Substitutions in a nanobody modelled against a Veillonella DUF739 family protein

The target was a DUF739 family protein from Veillonella, possibly one domain of it: MSIMSLEKQNKEVVKMIYDYSKLIGRIAELGMTRDGFADAIGISRTSLYQKLRSVSEFTQREIQSAVTVLKLCYEDIPAYFFTLKVQKAKH

The starting nanobody, numbered sequentially along its chain, was: QVQLAESGGGLVQAGGSLRLSCAASGRTSIIKLMGWFRQAPGKERDFVAGIEVSDGYKYYADSVKGRFTITRDNYKNTLYLQMDSLKPEDTAVYYCKGSIKVGRSPFLEPVWGQGTLVTVSS

The two are predicted to dock like this:
Amino acid sequence: MSIMSLEKQNKEVVKMIYDYSKLIGRIAELGMTRDGFADAIGISRTSLYQKLRSVSEFTQREIQSAVTVLKLCYEDIPAYFFTLKVQKAKH
Amino acid sequence: QVQLAESGGGLVQAGGSLRLSCAASGRTSIIKLMGWFRQAPGKERDFVAGIEVSDGYKYYADSVKGRFTITRDNYKNTLYLQMDSLKPEDTAVYYCKGSIKVGRSPFLEPVWGQGTLVTVSS
């Protein structure tokens, strides 16, 4: 698999980078390992790691599985899966 | 059976440091994940930090990232939390949690320590 690098110029608008801190915290809070969570939502460990680094995105089915596994409500989805990584906004 | 015993809590001034310890005993081979939680009065227990036993992968809550460091001594089966740059909002009872494999479920079963009080004064 090729490693793709992201250009930081104006490409922030094209490629979304998500902050998964709440997701990671919930996984550990419920007493799962990374392997356990990946298995529970039907993906490999490698795939999960790529998604957590925003190399690839979670599919709708994977998000729905995660909601069930992590005992979340649908209202939780934006905070857990769609929080943009906000370091600095350029003027 | 797995038992957890915390130590190292106390009173410290803001900006100071403490190191918490959690000694695991009993059937420690079934522990797959260890972590620290904290509970301020009237609040739920909040996740602080965790570590996977298999490869040492670490998790941190945003509120402590860069200030707290979780480590584990595999030989002694002891979990540590180094807490630096302490703030009054870090005041809480800190609990060690061990997560043990009991069956085939992706959910591990929790074991909790007794808790150790950390008070950070301004």

All structures and binding effects below are model predictions, and experiments might show something different.

The first candidate combined P106S and L108F in the binder's CDR3. Pro106 had rested on target Gly36 and Ala40, while Leu108 lay against target Gly31 and shared a backbone hydrogen bond with it. Predicted binding was essentially unchanged, so the starting design remained the running best. Ser106 hydrogen-bonded to target Asp39 and Phe108 packed on Thr33, perhaps offsetting the loss of the old contacts and of others made by binder Lys97 and Phe107.

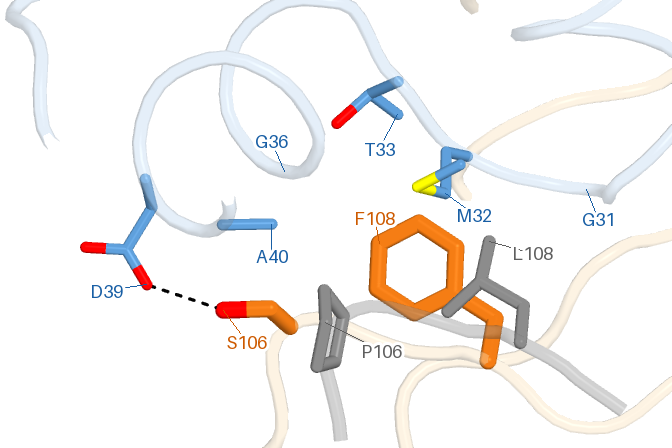
P106S and L108F near target Gly31, Thr33, Gly36, Asp39 and Ala40, with old side chains gray, new ones orange and target residues blue. Throughout, dashed lines are the polar contacts of just the one model drawn; only those that persist from model to model count as bonds in the text.

S99D changed a CDR3 serine that only grazed target Gly31. The candidate was predicted to bind better and became the running best. Asp99 touched Gly31 just as lightly, so the contacts did not explain the gain.

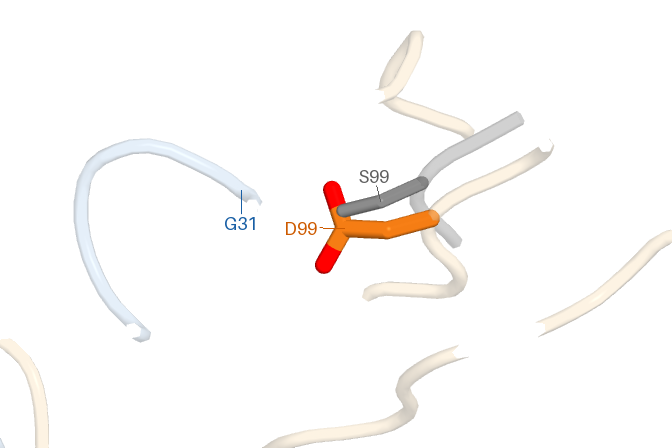
S99D beside target Gly31.

Y57W, F107Y and L108Q came next. Tyr57 in CDR2 had packed on target Arg34, Phe107 on target Leu30, Met32 and Val69, and Leu108 on target Gly31. The predicted effect was negative. Trp57 and Gln108 kept their predecessors' contacts, but Tyr107 packed only on Met32 and hydrogen-bonded to the Val69 backbone, and binder Pro106 left target Gly36. Reduced hydrophobic packing may have contributed.

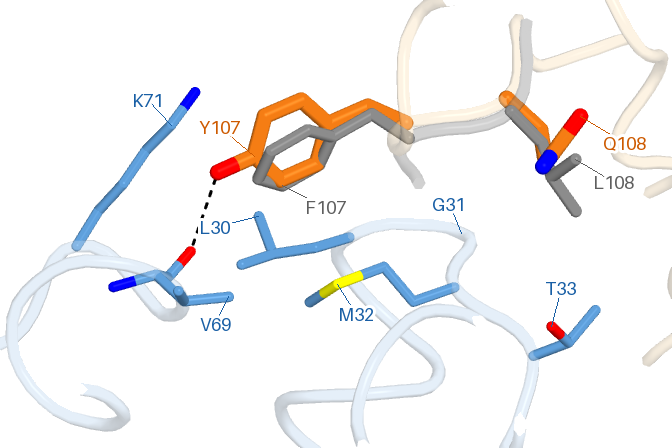
F107Y and L108Q near target Leu30, Gly31, Met32 and Val69.

Another candidate carried D55Y, Y57D and F107D. Asp55 in CDR2 had formed salt bridges with target Arg34 and Arg45, Tyr57 had leaned on Arg34, and Phe107 had covered the hydrophobic patch around target Met32. It was predicted to bind far worse, and no reliable pose emerged. Giving up the salt bridges and placing a carboxylate against nonpolar side chains were both plausible costs.

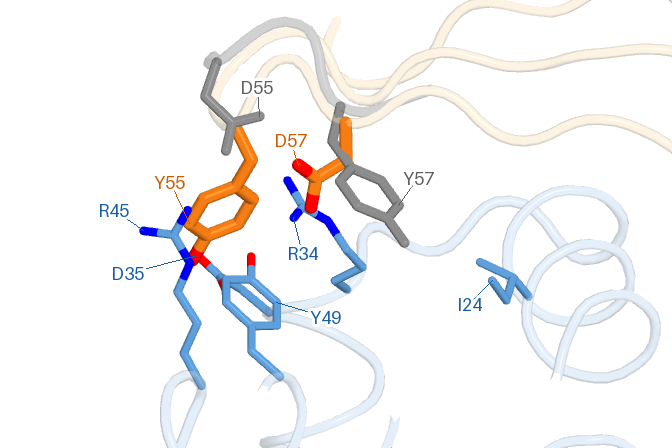
D55Y and Y57D overlaid on the earlier pose, near target Ile24, Arg34 and Arg45.

Y57E and D99W replaced the ring on target Arg34 and the aspartate skimming target Gly31. The predicted effect was strongly negative, leaving the binder's placement uncertain. Glutamate could in principle pair with arginine, but it may have been a poor replacement for a flat packing surface, or tryptophan may have been too bulky.

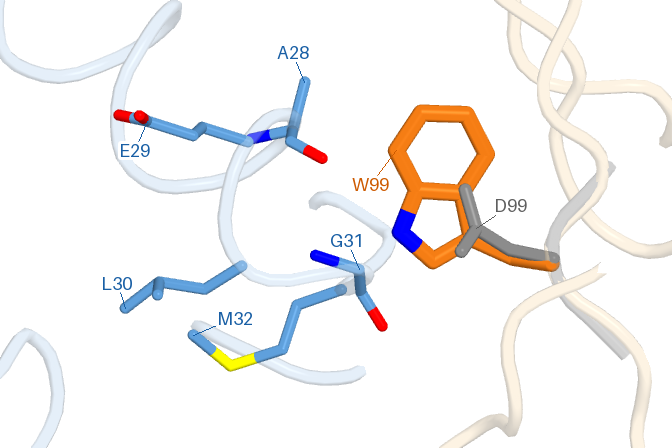
D99W overlaid on the earlier pose, near target Glu29, Leu30 and Gly31.

D55E, Y59F and K97I altered three polar contacts. Asp55 had paired with target Arg34 and Arg45. Tyr59 in CDR2 had packed on target Ile24, Ala28 and Arg34 and hydrogen-bonded to the Arg34 backbone, and Lys97 in CDR3 had bonded to the backbone of target Glu29. The candidate was predicted to bind much worse, without a dependable pose. Neither phenylalanine nor isoleucine can donate a side-chain hydrogen bond, which may have mattered.

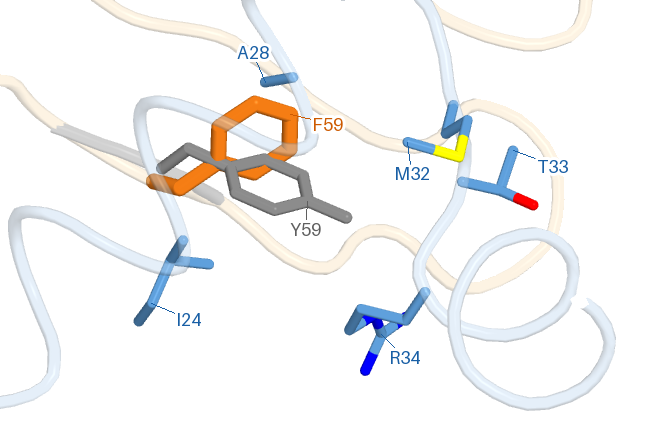
Y59F overlaid on the earlier pose, near target Ile24, Ala28 and Arg34.

L108Y, on its own, enlarged the leucine lying on target Gly31. Binding was predicted to be worse. Tyr108 kept the backbone hydrogen bond but packed on target Thr33 instead, and binder Pro106 lost target Gly36, suggesting that the ring fitted this pose less closely.

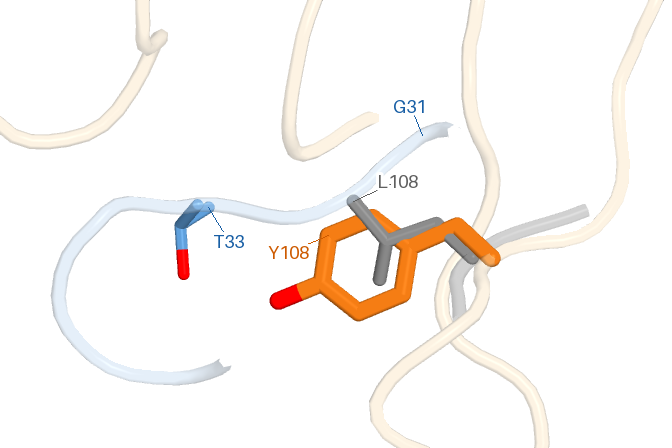
L108Y beside target Gly31 and Thr33.

Y57F removed the hydroxyl from the ring on target Arg34, while E109K reversed the charge of a CDR3 residue with no consistent target contact. The predicted effect was positive, and both joined S99D in the running best. Phe57 kept Arg34 and also reached target Ile24, a natural partner for a nonpolar ring. Lys109 made no lasting contact, although an indirect contribution could not be excluded.

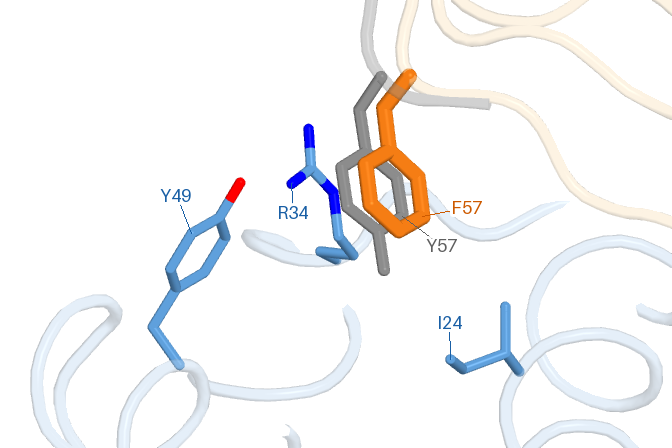
Y57F near target Ile24, Arg34 and Tyr49.

L108Y was then made in this background, where Leu108 still packed on and bonded to target Gly31. The candidate was predicted to bind worse. Tyr108 again kept the bond and moved its packing to target Thr33. Binder Asp99 now packed on Gly31, which apparently did not compensate.

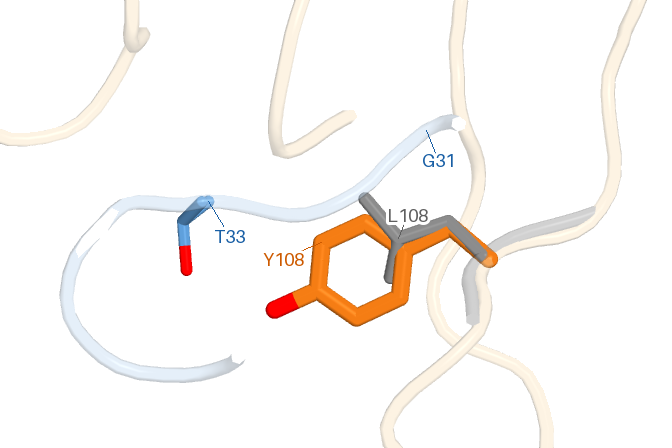
L108Y in the Phe57 background, beside target Gly31 and Thr33.

L33V, Y59G and K97V shortened three side chains. Leu33 in CDR1 had touched target Ala28 and Gly31, Tyr59 had covered target Ile24 and Ala28, and Lys97 had bonded to the target Glu29 backbone. The predicted effect was strongly negative, and no pose could be trusted. Too little side chain probably remained to cover this target helix.

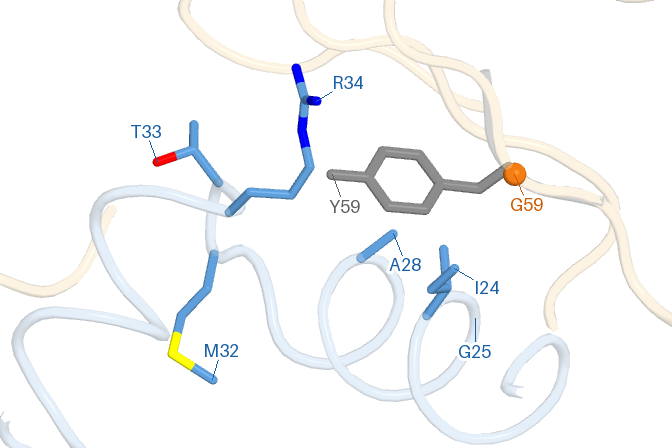
Y59G overlaid on the earlier pose, near target Ile24, Gly25 and Ala28.

S29D added a charge at a CDR1 position without a stable target contact. Predicted binding stayed about the same, and the substitution was not kept. Asp29 likewise stayed clear of the target, consistent with the neutral result.

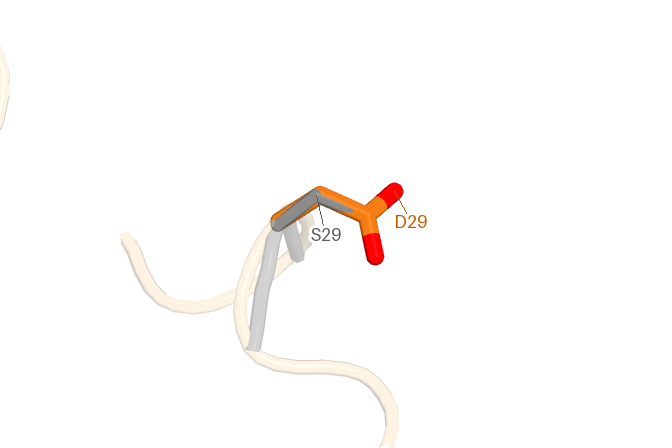
S29D, with no target residue close enough to be drawn.

E52Y, Y59L and K97A were tested together. Glu52 in CDR2 had packed on target Thr33 and Arg34, holding Arg34 through a salt bridge and a hydrogen bond to its backbone. Tyr59 had lain on target Ile24 and Ala28, and Lys97 had bonded to target Glu29. The candidate was predicted to bind far worse and had no credible pose. As every candidate that replaced Lys97 also replaced Tyr59, their effects could not be separated.

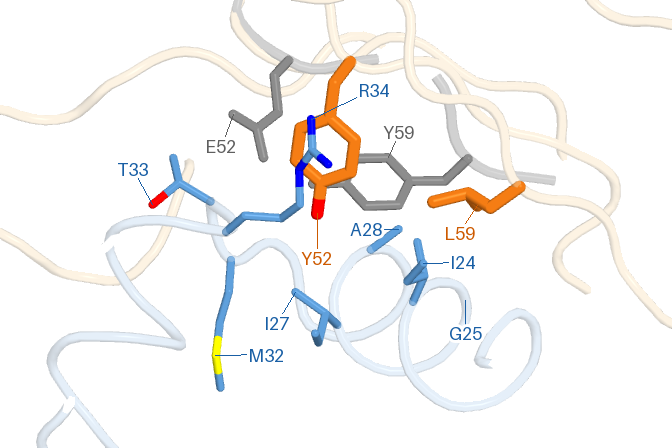
Y59L and E52Y near target Ile24, Ala28, Thr33 and Arg34.

E52M, V102I and L108Y changed the glutamate holding target Arg34, a CDR3 valine with no regular contact, and the leucine on target Gly31. This candidate was predicted to bind far better, and all three substitutions entered the running best. The pose shifted. Met52 packed on target Ile24, binder Phe57 reached target Ser21, and Ile102 remained out of contact. Tyr108 kept its backbone bond and spanned target Gly31, Met32 and Thr33, while binder Pro106 gained hydrogen bonds to Thr33. Binder Asp55 lost its salt bridge to Arg34, and binder Leu33 and Phe47 left target Gly31 and Ala28, respectively. Because L108Y alone had twice been unfavorable, the gain probably depended on its companions, perhaps because releasing Arg34 allowed a pose that suited the ring.

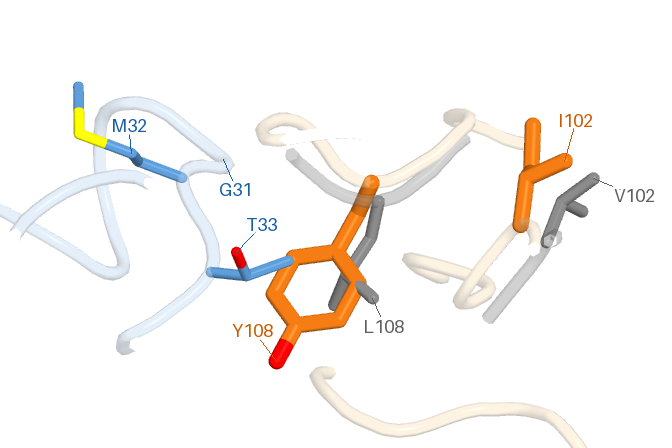
L108Y and V102I near target Gly31, Met32 and Thr33, with the old binder overlaid on the new pose.

F57T and P106W replaced the ring on target Ser21 and Ile24 and the proline whose backbone bonded to target Thr33. The predicted effect was strongly negative. Trp106 kept those bonds, packed on target Gly36, Asp39 and Ala40, and hydrogen-bonded to Asp39. Binder Lys101 also paired with target Asp35, among other gains. Thr57, however, lost steady contact, a loss that may have outweighed them all.

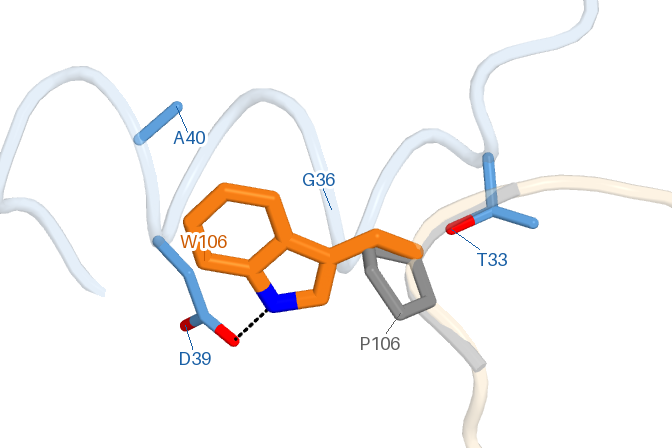
P106W near target Thr33, Gly36, Asp39 and Ala40.

L33Q and F57P altered the leucine on target Ala28 and the ring on target Ser21 and Ile24. Binding was predicted to be much worse. Gln33 still packed on Ala28 and added a hydrogen bond to its backbone, but Pro57 made no sustained contact, and binder Pro106 lost one bond to target Thr33. The missing ring was again a likely cause.

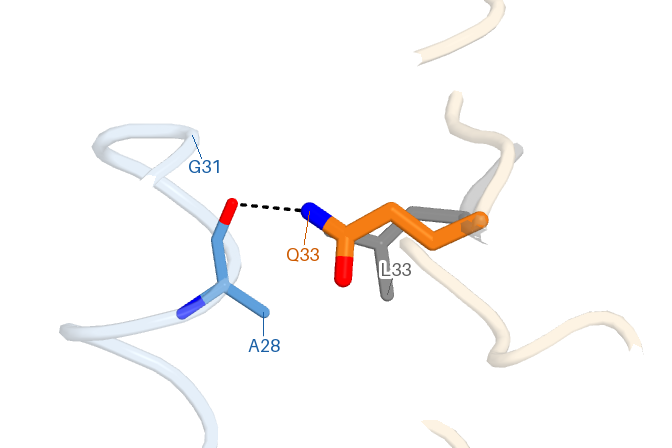
L33Q beside target Ala28 and Gly31.

F57Q was paired with Y108F. Phe57 had covered target Ser21 and Ile24, and Tyr108 the target loop from Gly31 to Thr33. The candidate was predicted to bind far worse and could not be placed with confidence. A polar glutamine probably suited Ile24 poorly, while the role of the Tyr108 hydroxyl remained unresolved.

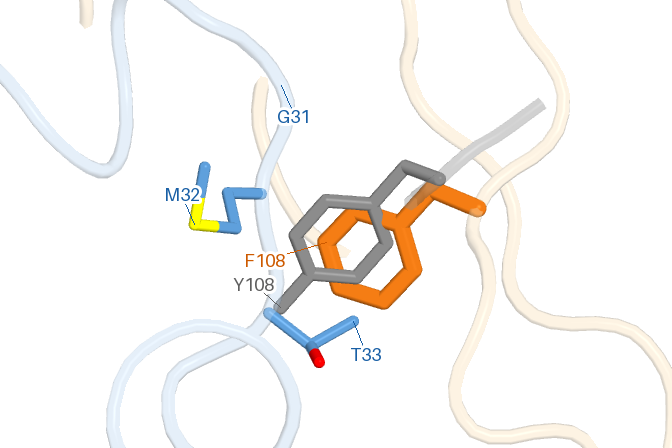
Y108F overlaid on the earlier pose, near target Gly31, Met32 and Thr33.

F57I alone exchanged the ring on target Ser21 and Ile24 for a branched aliphatic side chain. The predicted effect was strongly negative. Ile57 failed to hold a contact, the pose moved, and binder Tyr59 picked up Ile24. Hydrophobicity alone thus seemed insufficient, and the position probably needed the reach and flat face of a ring.

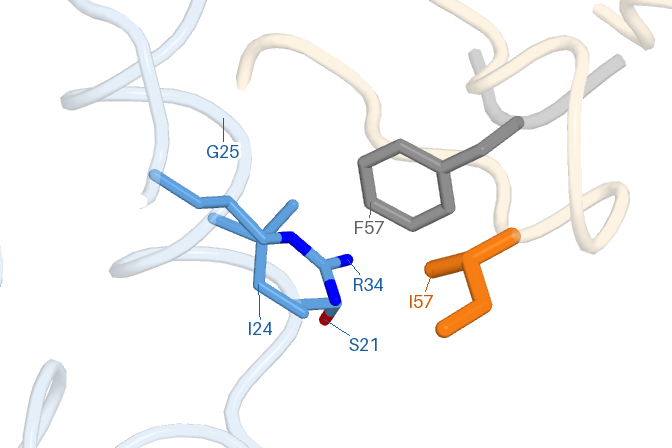
F57I near target Ser21, Ile24, Gly25 and Arg34.

Y59L and S105D changed the tyrosine now lying along target Gly25, Ala28 and Glu29 and a CDR3 serine that brushed target Thr33. The candidate was predicted to bind much worse, with no convincing pose. Leucine may have covered this flat helical surface poorly, though the added charge could also have interfered.

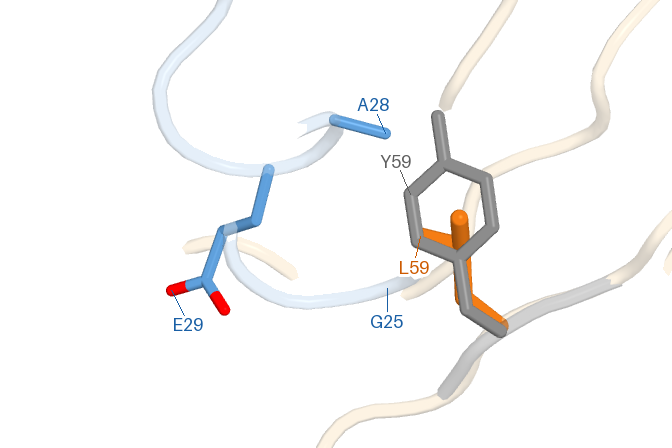
Y59L overlaid on the earlier pose, near target Gly25, Ala28 and Glu29.

L33F enlarged the CDR1 leucine that touched target Ala28. Its predicted effect was strongly negative, and the complex had no well-defined pose. The ring may have been too large for the space beside the helix.

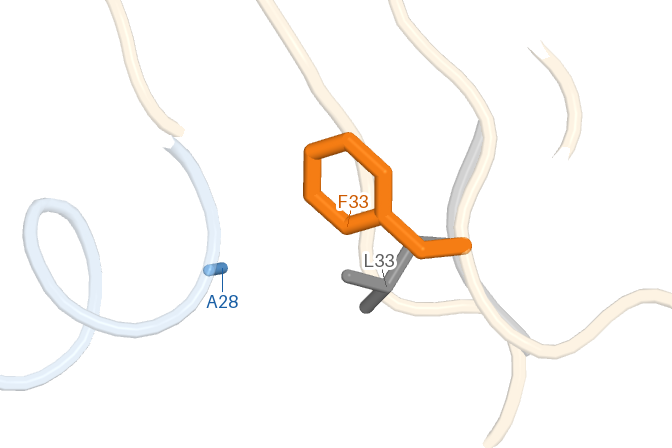
L33F overlaid on the earlier pose, beside target Ala28.

The overall best design carried E52M, Y57F, S99D, V102I, L108Y and E109K. It had a confidently modelled interface and was predicted to bind far better than the starting nanobody. Its sequence was: QVQLAESGGGLVQAGGSLRLSCAASGRTSIIKLMGWFRQAPGKERDFVAGIMVSDGFKYYADSVKGRFTITRDNYKNTLYLQMDSLKPEDTAVYYCKGDIKIGRSPFYKPVWGQGTLVTVSS

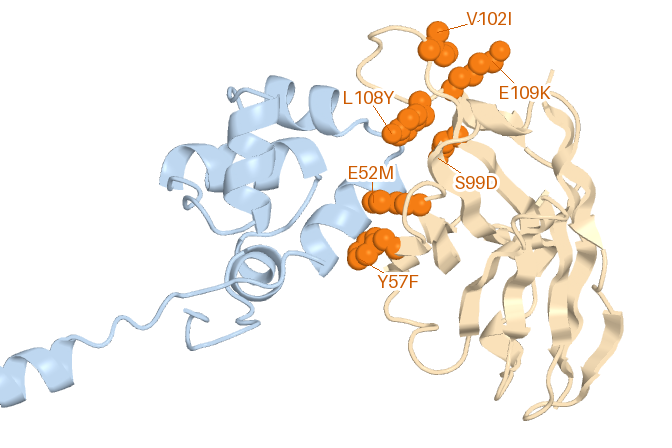
The final complex, with the target pale blue, the binder pale orange and side chains that differ from the start as orange spheres.

The predictions favored a binder that covered the target helix from Ser21 to Glu29 with mostly nonpolar side chains. Phe57 lay on target Ser21 and Ile24, Met52 on Ile24, Tyr59 on Gly25, Ala28 and Glu29, and Leu33 on Ala28. From the binder's framework, Phe47 packed on target Glu29 and Asp62 formed a salt bridge with target Lys22. The adjoining target loop was held by CDR3, through backbone hydrogen bonds from Pro106 to Thr33 and from Tyr108 to Gly31, with Phe107 on Met32 and the Tyr108 ring across all three loop residues.

The clearest things to avoid were a non-aromatic side chain at binder position 57, a bulky ring at 33, and tyrosine at 108 without its accompanying substitutions. Replacing Tyr59, Lys97 or Phe107 was also predicted to be unfavorable, though only ever tested alongside other changes. Salt bridges to target Arg34 were dispensable in the final pose, and extra contacts around target Asp39 brought no net predicted gain.